Biochemist: The target is an RNA polymerase sigma factor from Verrucomicrobiae, possibly just one domain of it.

Target sequence: MPEPDKNQTAMVQRLFVQHLVPLRGFLLGLTGDFHRVDDLVQETFLTALEKAADFEEGGNFRAWIFAIGRFKVLSFLRDAGREPLLFESDVVERLADAAPDFSANDERMRHLQACIEKLAPHSRRAMELHYQHGHPPRDVAPAMGWSVNAVRVALSRARAAVRECIEQRMAMEGARR

Starting minibinder: VKLTKAQKKHLLDIMRFARFVKGILNYPELNKLIEAIKEIGAEAGIDIDEVLKEIDPDFNDFQ

Predicted structure:
Amino acid sequence: MPEPDKNQTAMVQRLFVQHLVPLRGFLLGLTGDFHRVDDLVQETFLTALEKAADFEEGGNFRAWIFAIGRFKVLSFLRDAGREPLLFESDVVERLADAAPDFSANDERMRHLQACIEKLAPHSRRAMELHYQHGHPPRDVAPAMGWSVNAVRVALSRARAAVRECIEQRMAMEGARR
Amino acid sequence: VKLTKAQKKHLLDIMRFARFVKGILNYPELNKLIEAIKEIGAEAGIDIDEVLKEIDPDFNDFQ
């Protein structure tokens, strides 16, 4: 396999930047996991650079980069036991076209992940079961050994704590600039 | 649009998380995605808004 030259690598970098928004939407549409989308974007980018010689100039970069992204997501979903959830490409493309621009410097998403990690273990677990794994409070309750009402109270408090944490982190980041 | 039961649940999971992110981060740019999810759901026979009322009754706390 030939190594890409400087011009080929630079072209892939430029095209990747142009496709960043639809790629993020595509990866979100496949995974439903806002926490991991930036990691998957980064893995897709690194793989695209490694395989830059494989992209034919003038080819369909969107299809090429989405294929790489799909392989990365497939590995993620397989590890999470959610492989059967993969949408058909027309659904994924509609979601990708509607997805917002998650800039590489969007501090709000980074703060969200950090603030969820700061929650007390029980609060974080309830949030993960409800928001990441899609369990309604009535199904979270037996998993936690709690009443349904205790789950609702815990989720409400966890959301408030995460919101306050994000606001504090954004204020501190703004003061350092 | 045709979705399996598992895919319908996945769409609802994406919607719930999108609404959570929109509310907690004050991220109105997610509105287009949320509307697209509703449209896809409707084409697949799901009233997304009705299902979400049962699943996330406290969503308005992020106003």

Structural biologist: All structures and outcomes here are computed predictions about the interface, not measurements.

Biochemist: The binder's D58, in a loop, forms a salt bridge with target R159. Will the modelled binding be less tight after D58Y?

Structural biologist: No, about equally tight. Tyrosine lies against target L155, S156 and R159 and hydrogen-bonds to the backbone of R152 and S156, perhaps compensating for the lost charge pair. The starting design remains the current lead.

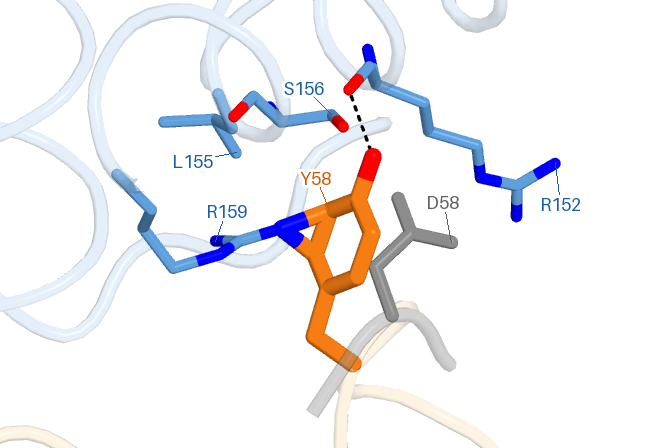
D58Y near target R152, L155, S156 and R159, with the old side chain gray, the new one orange and target residues blue. Each close-up shows one of several predicted models, with close polar atoms joined by dashes; the text follows the consensus of the predictions, so the two can differ.

Biochemist: K32, in the binder's second helix, rests against target A98. True or false: K32L weakens predicted binding.

Structural biologist: False; it barely shifts. Leucine only grazes A98, so this position seems to contribute little. The swap is dropped.

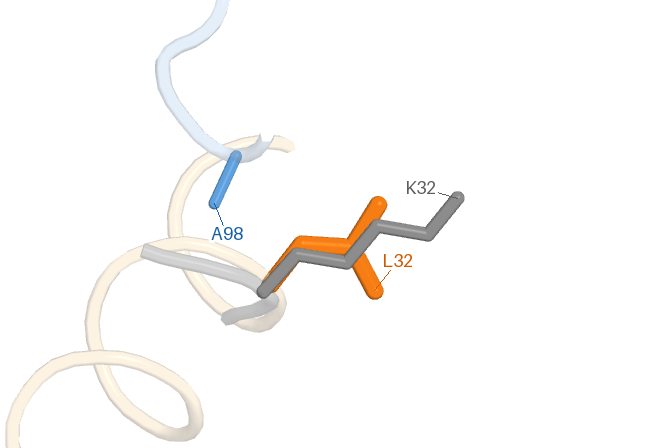
K32L beside target A98.

Biochemist: Further along that helix, E43 forms a salt bridge with target R94. Would you expect E43P to loosen the hold?

Structural biologist: Yes, the predicted hold loosens greatly. Proline makes no lasting target contact, and binder L3 and I14 lose target F87. Proline lacks a backbone amide hydrogen, so helix distortion may matter alongside the missing salt bridge.

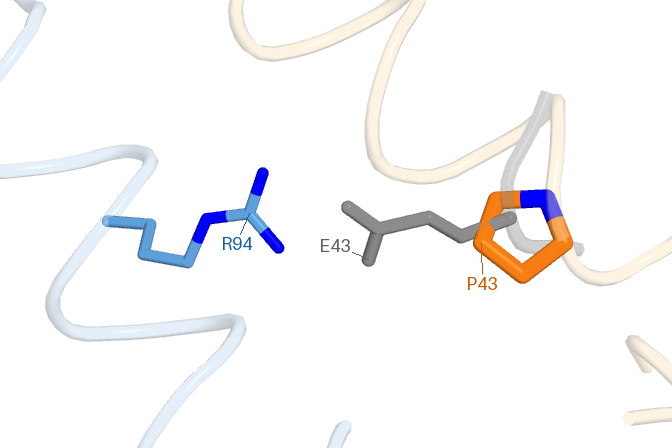
E43P beside target R94.

Biochemist: Binder I40 touches target V91, R94 and L95. If I order I40V, should I expect better or worse binding than the current lead?

Structural biologist: Neither; the prediction is about the same. The shorter valine reaches only V91, suggesting the other contacts are dispensable. I40 stays.

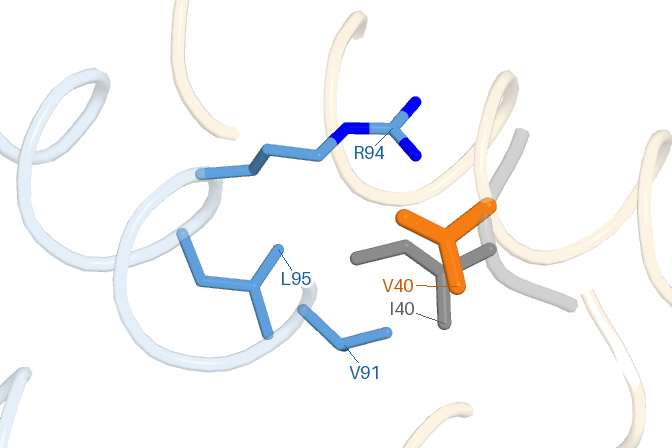
I40V near target V91, R94 and L95.

Biochemist: The binder's final residue, Q63, has no persistent target contact. Categorise Q63M: affinity-enhancing, affinity-reducing or affinity-neutral.

Structural biologist: Affinity-neutral, as computed. Methionine finds no lasting partner either, which probably explains it. Q63 stays.

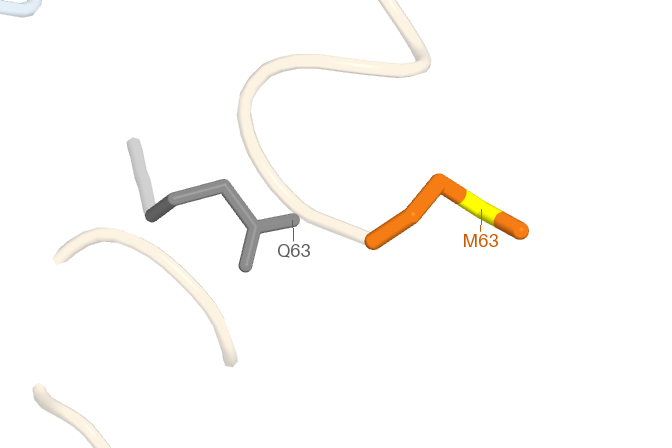
Q63M, with the old binder laid onto the new pose and no target residue close enough to draw.

Biochemist: In the binder's first helix, H10 hydrogen-bonds to target L30's backbone and touches T31 and F87. Binder Y27, in a loop, meets target F102 and R108. Will H10I+Y27Q bind less tightly in the model?

Structural biologist: No, about as tightly. I10 keeps only F87, while Q27 meets target N105. Binder L30 picks up F102, possibly offsetting some losses. Neither swap is kept.

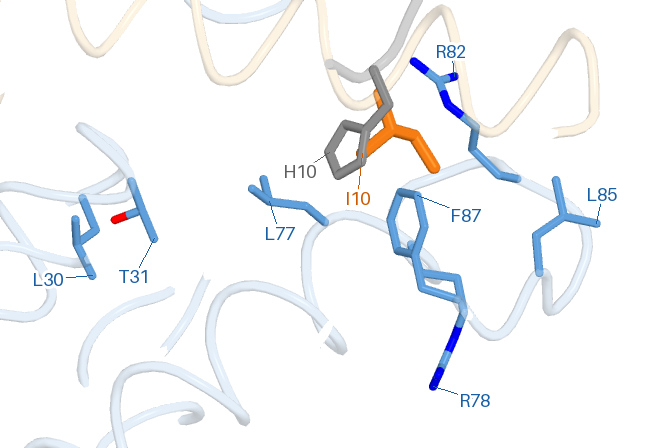
H10I near target L30, T31, L85 and F87.

Biochemist: Also in the first helix, L11 touches target F87, and I24 touches target R159 and R163. True or false: L11P+I24Q makes a weaker binder.

Structural biologist: True, it is predicted to be far weaker. P11 still meets F87, but binder L3 and Q7 lose it. Q24 contacts target L112, V162 and R163, hydrogen-bonding to R163's backbone. Proline may disrupt the helix, or glutamine may suit its greasy surroundings poorly; the pair doesn't separate these.

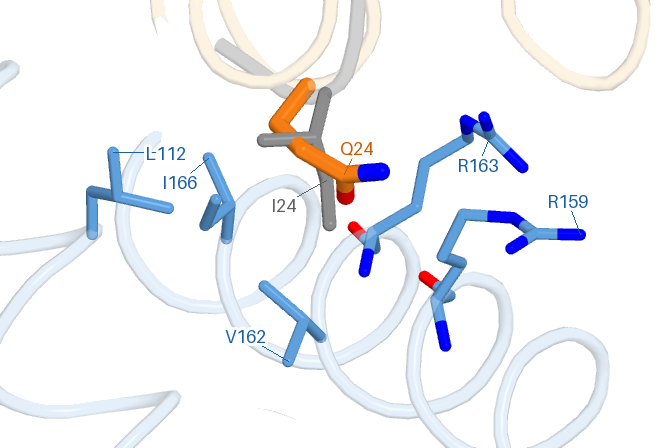
I24Q among target L112, R159, V162, R163 and I166.

Biochemist: Binder K9 just brushes target H133, and L11 leans on F87. Would you expect K9E+L11T to loosen the hold?

Structural biologist: Yes, it loosens in the prediction. E9 has no stable contact, and T11 hardly reaches F87. A small polar residue probably covers that ring poorly, though the charge reversal could also contribute.

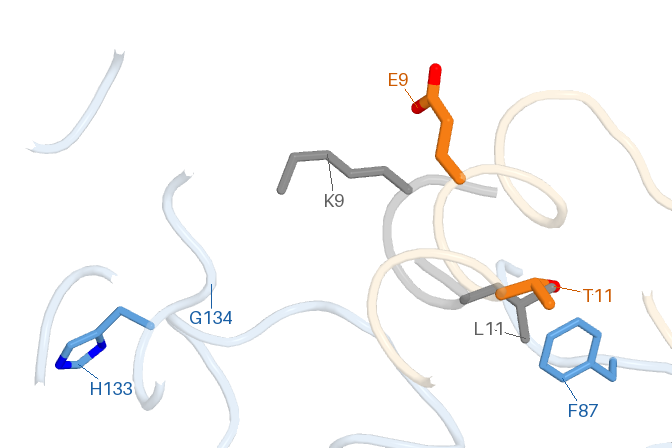
K9E+L11T near target F87, H133 and G134.

Biochemist: F17, in the binder's first helix, sits against target F34. Should an order of F17R bind better or worse than the current lead?

Structural biologist: Better; predicted binding improves. Arginine keeps F34, adds target G32, and hydrogen-bonds to the backbone of G32, Y131 and Q132. Its long stem apparently preserves packing while its tip reaches backbone carbonyls. This becomes the current lead.

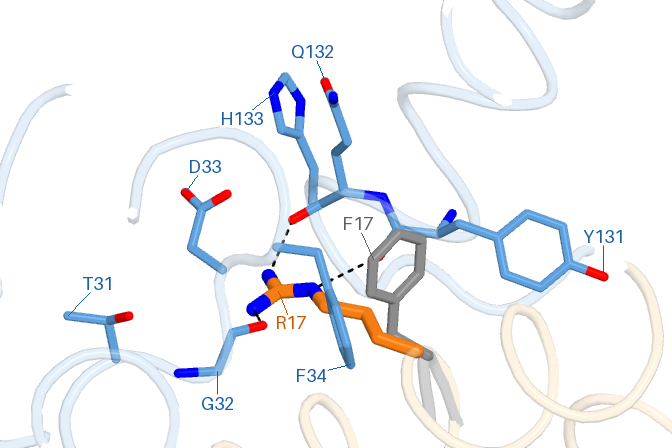
F17R near target G32, F34, Y131 and Q132.

Biochemist: With R17 making those bonds, binder I24 touches target L112, R159, V162 and R163. How would you categorise R17Y+I24M for affinity?

Structural biologist: Neutral, by prediction. Y17 loses the hydrogen bonds but meets target L28 and F34, and M24 retains isoleucine's partners. Extra contacts, including binder F20 with target I116, may compensate, so arginine's bonds don't look indispensable. The current lead stands.

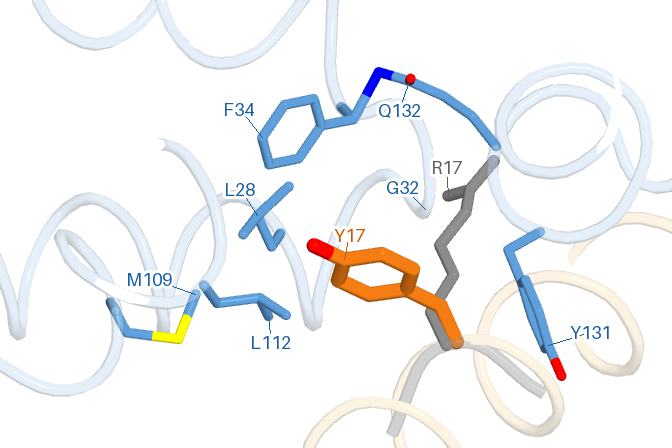
R17Y near target L28, G32, F34, Y131 and Q132.

Biochemist: Binder H10 bonds to target L30's backbone and now touches T31, L85 and F87. Will the target be bound less tightly after H10Y?

Structural biologist: No, equally tightly in the model. Tyrosine hydrogen-bonds to the backbone of target G29, L30 and T31, but binder I14 loses F87, and binder L33 loses L95 and its bond to A98. Gains and losses may cancel. H10 stays.

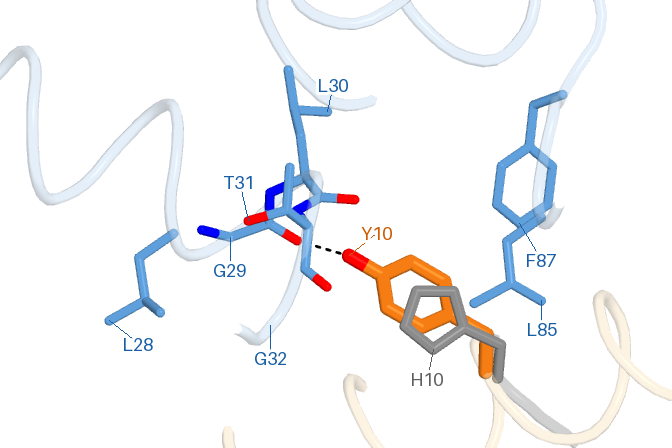
H10Y near target G29, L30, T31, L85 and F87.

Biochemist: Binder R17 reaches the backbone of target G32, Y131 and Q132 and touches F34. True or false: R17T weakens binding.

Structural biologist: True, predicted binding weakens. Threonine keeps the G32 contact and the Y131 bond, but loses F34 and the other bonds. It is probably too short to span this site.

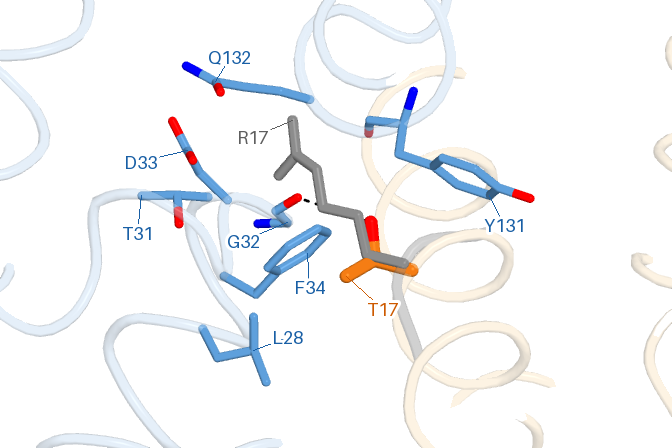
R17T near target G32, F34, Y131 and Q132.

Biochemist: Binder R16 lies against target H130 and Y131, while binder E29, in the second helix, skims target P100. Would you expect R16L+E29F to loosen the hold?

Structural biologist: No, the computed hold is essentially unchanged. L16 keeps only H130, and F29 settles against P100 and F102. One may offset the other, and neither is kept.

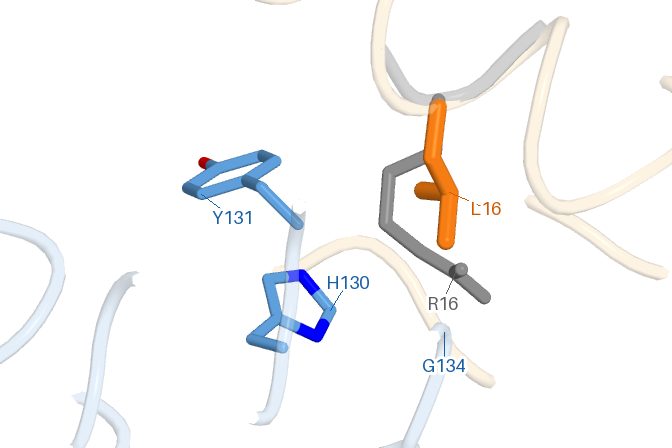
R16L near target H130, Y131 and G134.

Biochemist: L25, ending the binder's first helix, touches target R108, L112 and I166, and its backbone hydrogen-bonds to R108. If I order L25E, is it likely to bind better or worse?

Structural biologist: Worse; predicted binding drops. Glutamate still meets R108 and I166, but loses L112 and the hydrogen bond, and forms no salt bridge. This largely hydrophobic patch probably disfavors a charge.

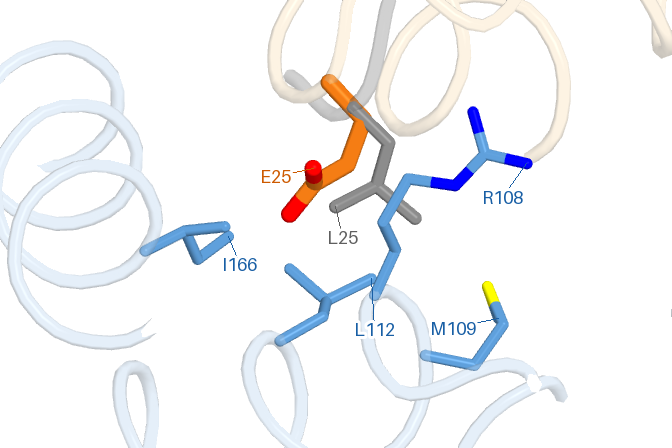
L25E among target R108, M109, L112 and I166.

Biochemist: Binder R17 still has its backbone partners and F34, and F62, in the binder's tail, touches target R159. Categorise R17F+F62L.

Structural biologist: Affinity-reducing, as modelled. F17 contacts target L28 and F34 without hydrogen bonds, and L62 keeps R159. That fits arginine's earlier advantage over phenylalanine, though F62L may share the responsibility. R17 stays.

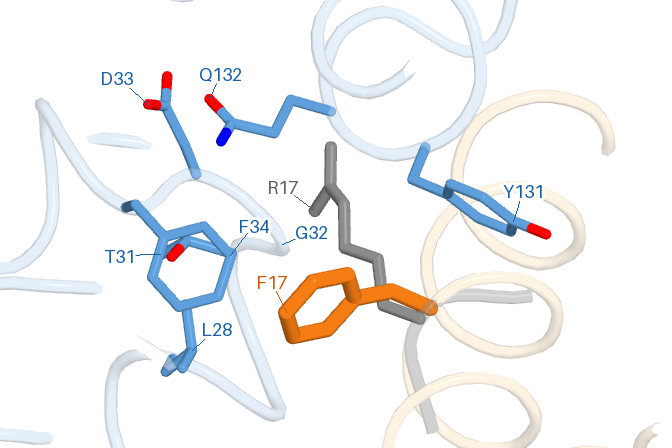
R17F near target L28, G32, F34, Y131 and Q132.

Biochemist: L33, in the binder's second helix, touches target L95 and A98, with a backbone-to-backbone bond to A98. I55, in its third helix, touches target P136. Will L33M+I55E bind less tightly?

Structural biologist: No, more tightly in the prediction. M33 gives up L95 and that bond, and contacts target L28, A98 and A99. E55 touches P136 and P137, and its backbone hydrogen-bonds to target R152. Flexible methionine may fit better, or glutamate may suit the arginine-rich neighborhood; neither swap is isolated. Both are carried forward.

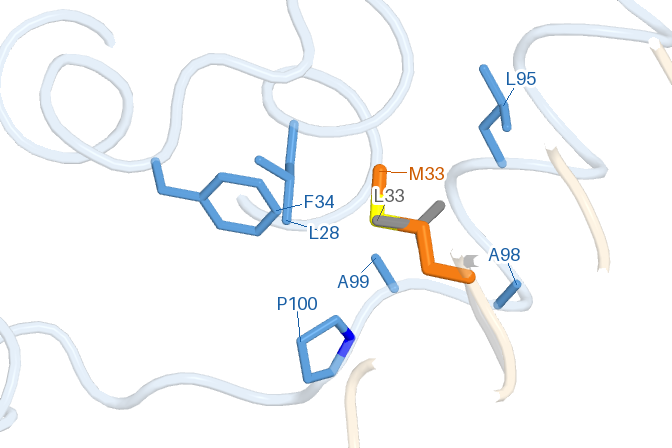
L33M near target L28, F34, L95, A98, A99 and P100.

Biochemist: Which design is best overall?

Structural biologist: That one, F17R+L33M+I55E, predicted to bind far better than the start.

Final sequence: VKLTKAQKKHLLDIMRRARFVKGILNYPELNKMIEAIKEIGAEAGIDIDEVLKEEDPDFNDFQ

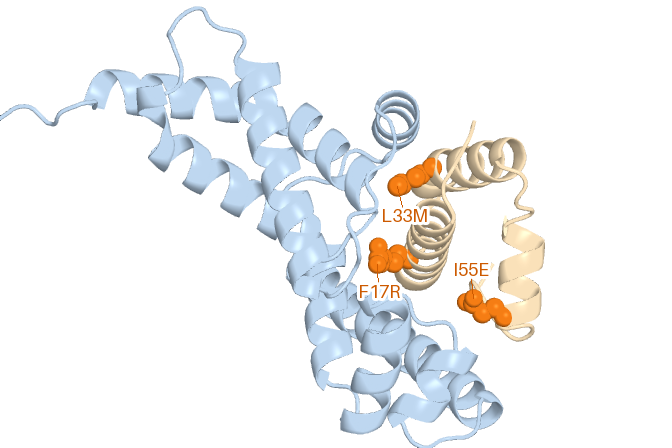
The final complex, with the target pale blue, the binder pale orange and side chains differing from the start as orange spheres.

Biochemist: What does this target want from a binder?

Structural biologist: The predictions favor hydrophobic side chains along the first helix: binder L11 and I14 against target F87, and F20, I24 and L25 on the surface around target L112, R159 and I166. Position 17 favors a long residue reaching F34, with arginine also bonding to the target's backbone; tyrosine keeps pace when paired with M24.

In the second helix, the models place I40 by target V91 and E43 by R94, and favor M33 together with the third helix's E55. Binder positions 10, 32, 40, 58 and 63 tolerate the swaps tried. The predictions argue against proline within the helices, glutamate at 25, a short side chain at 17 and, less certainly, a small polar one at 11.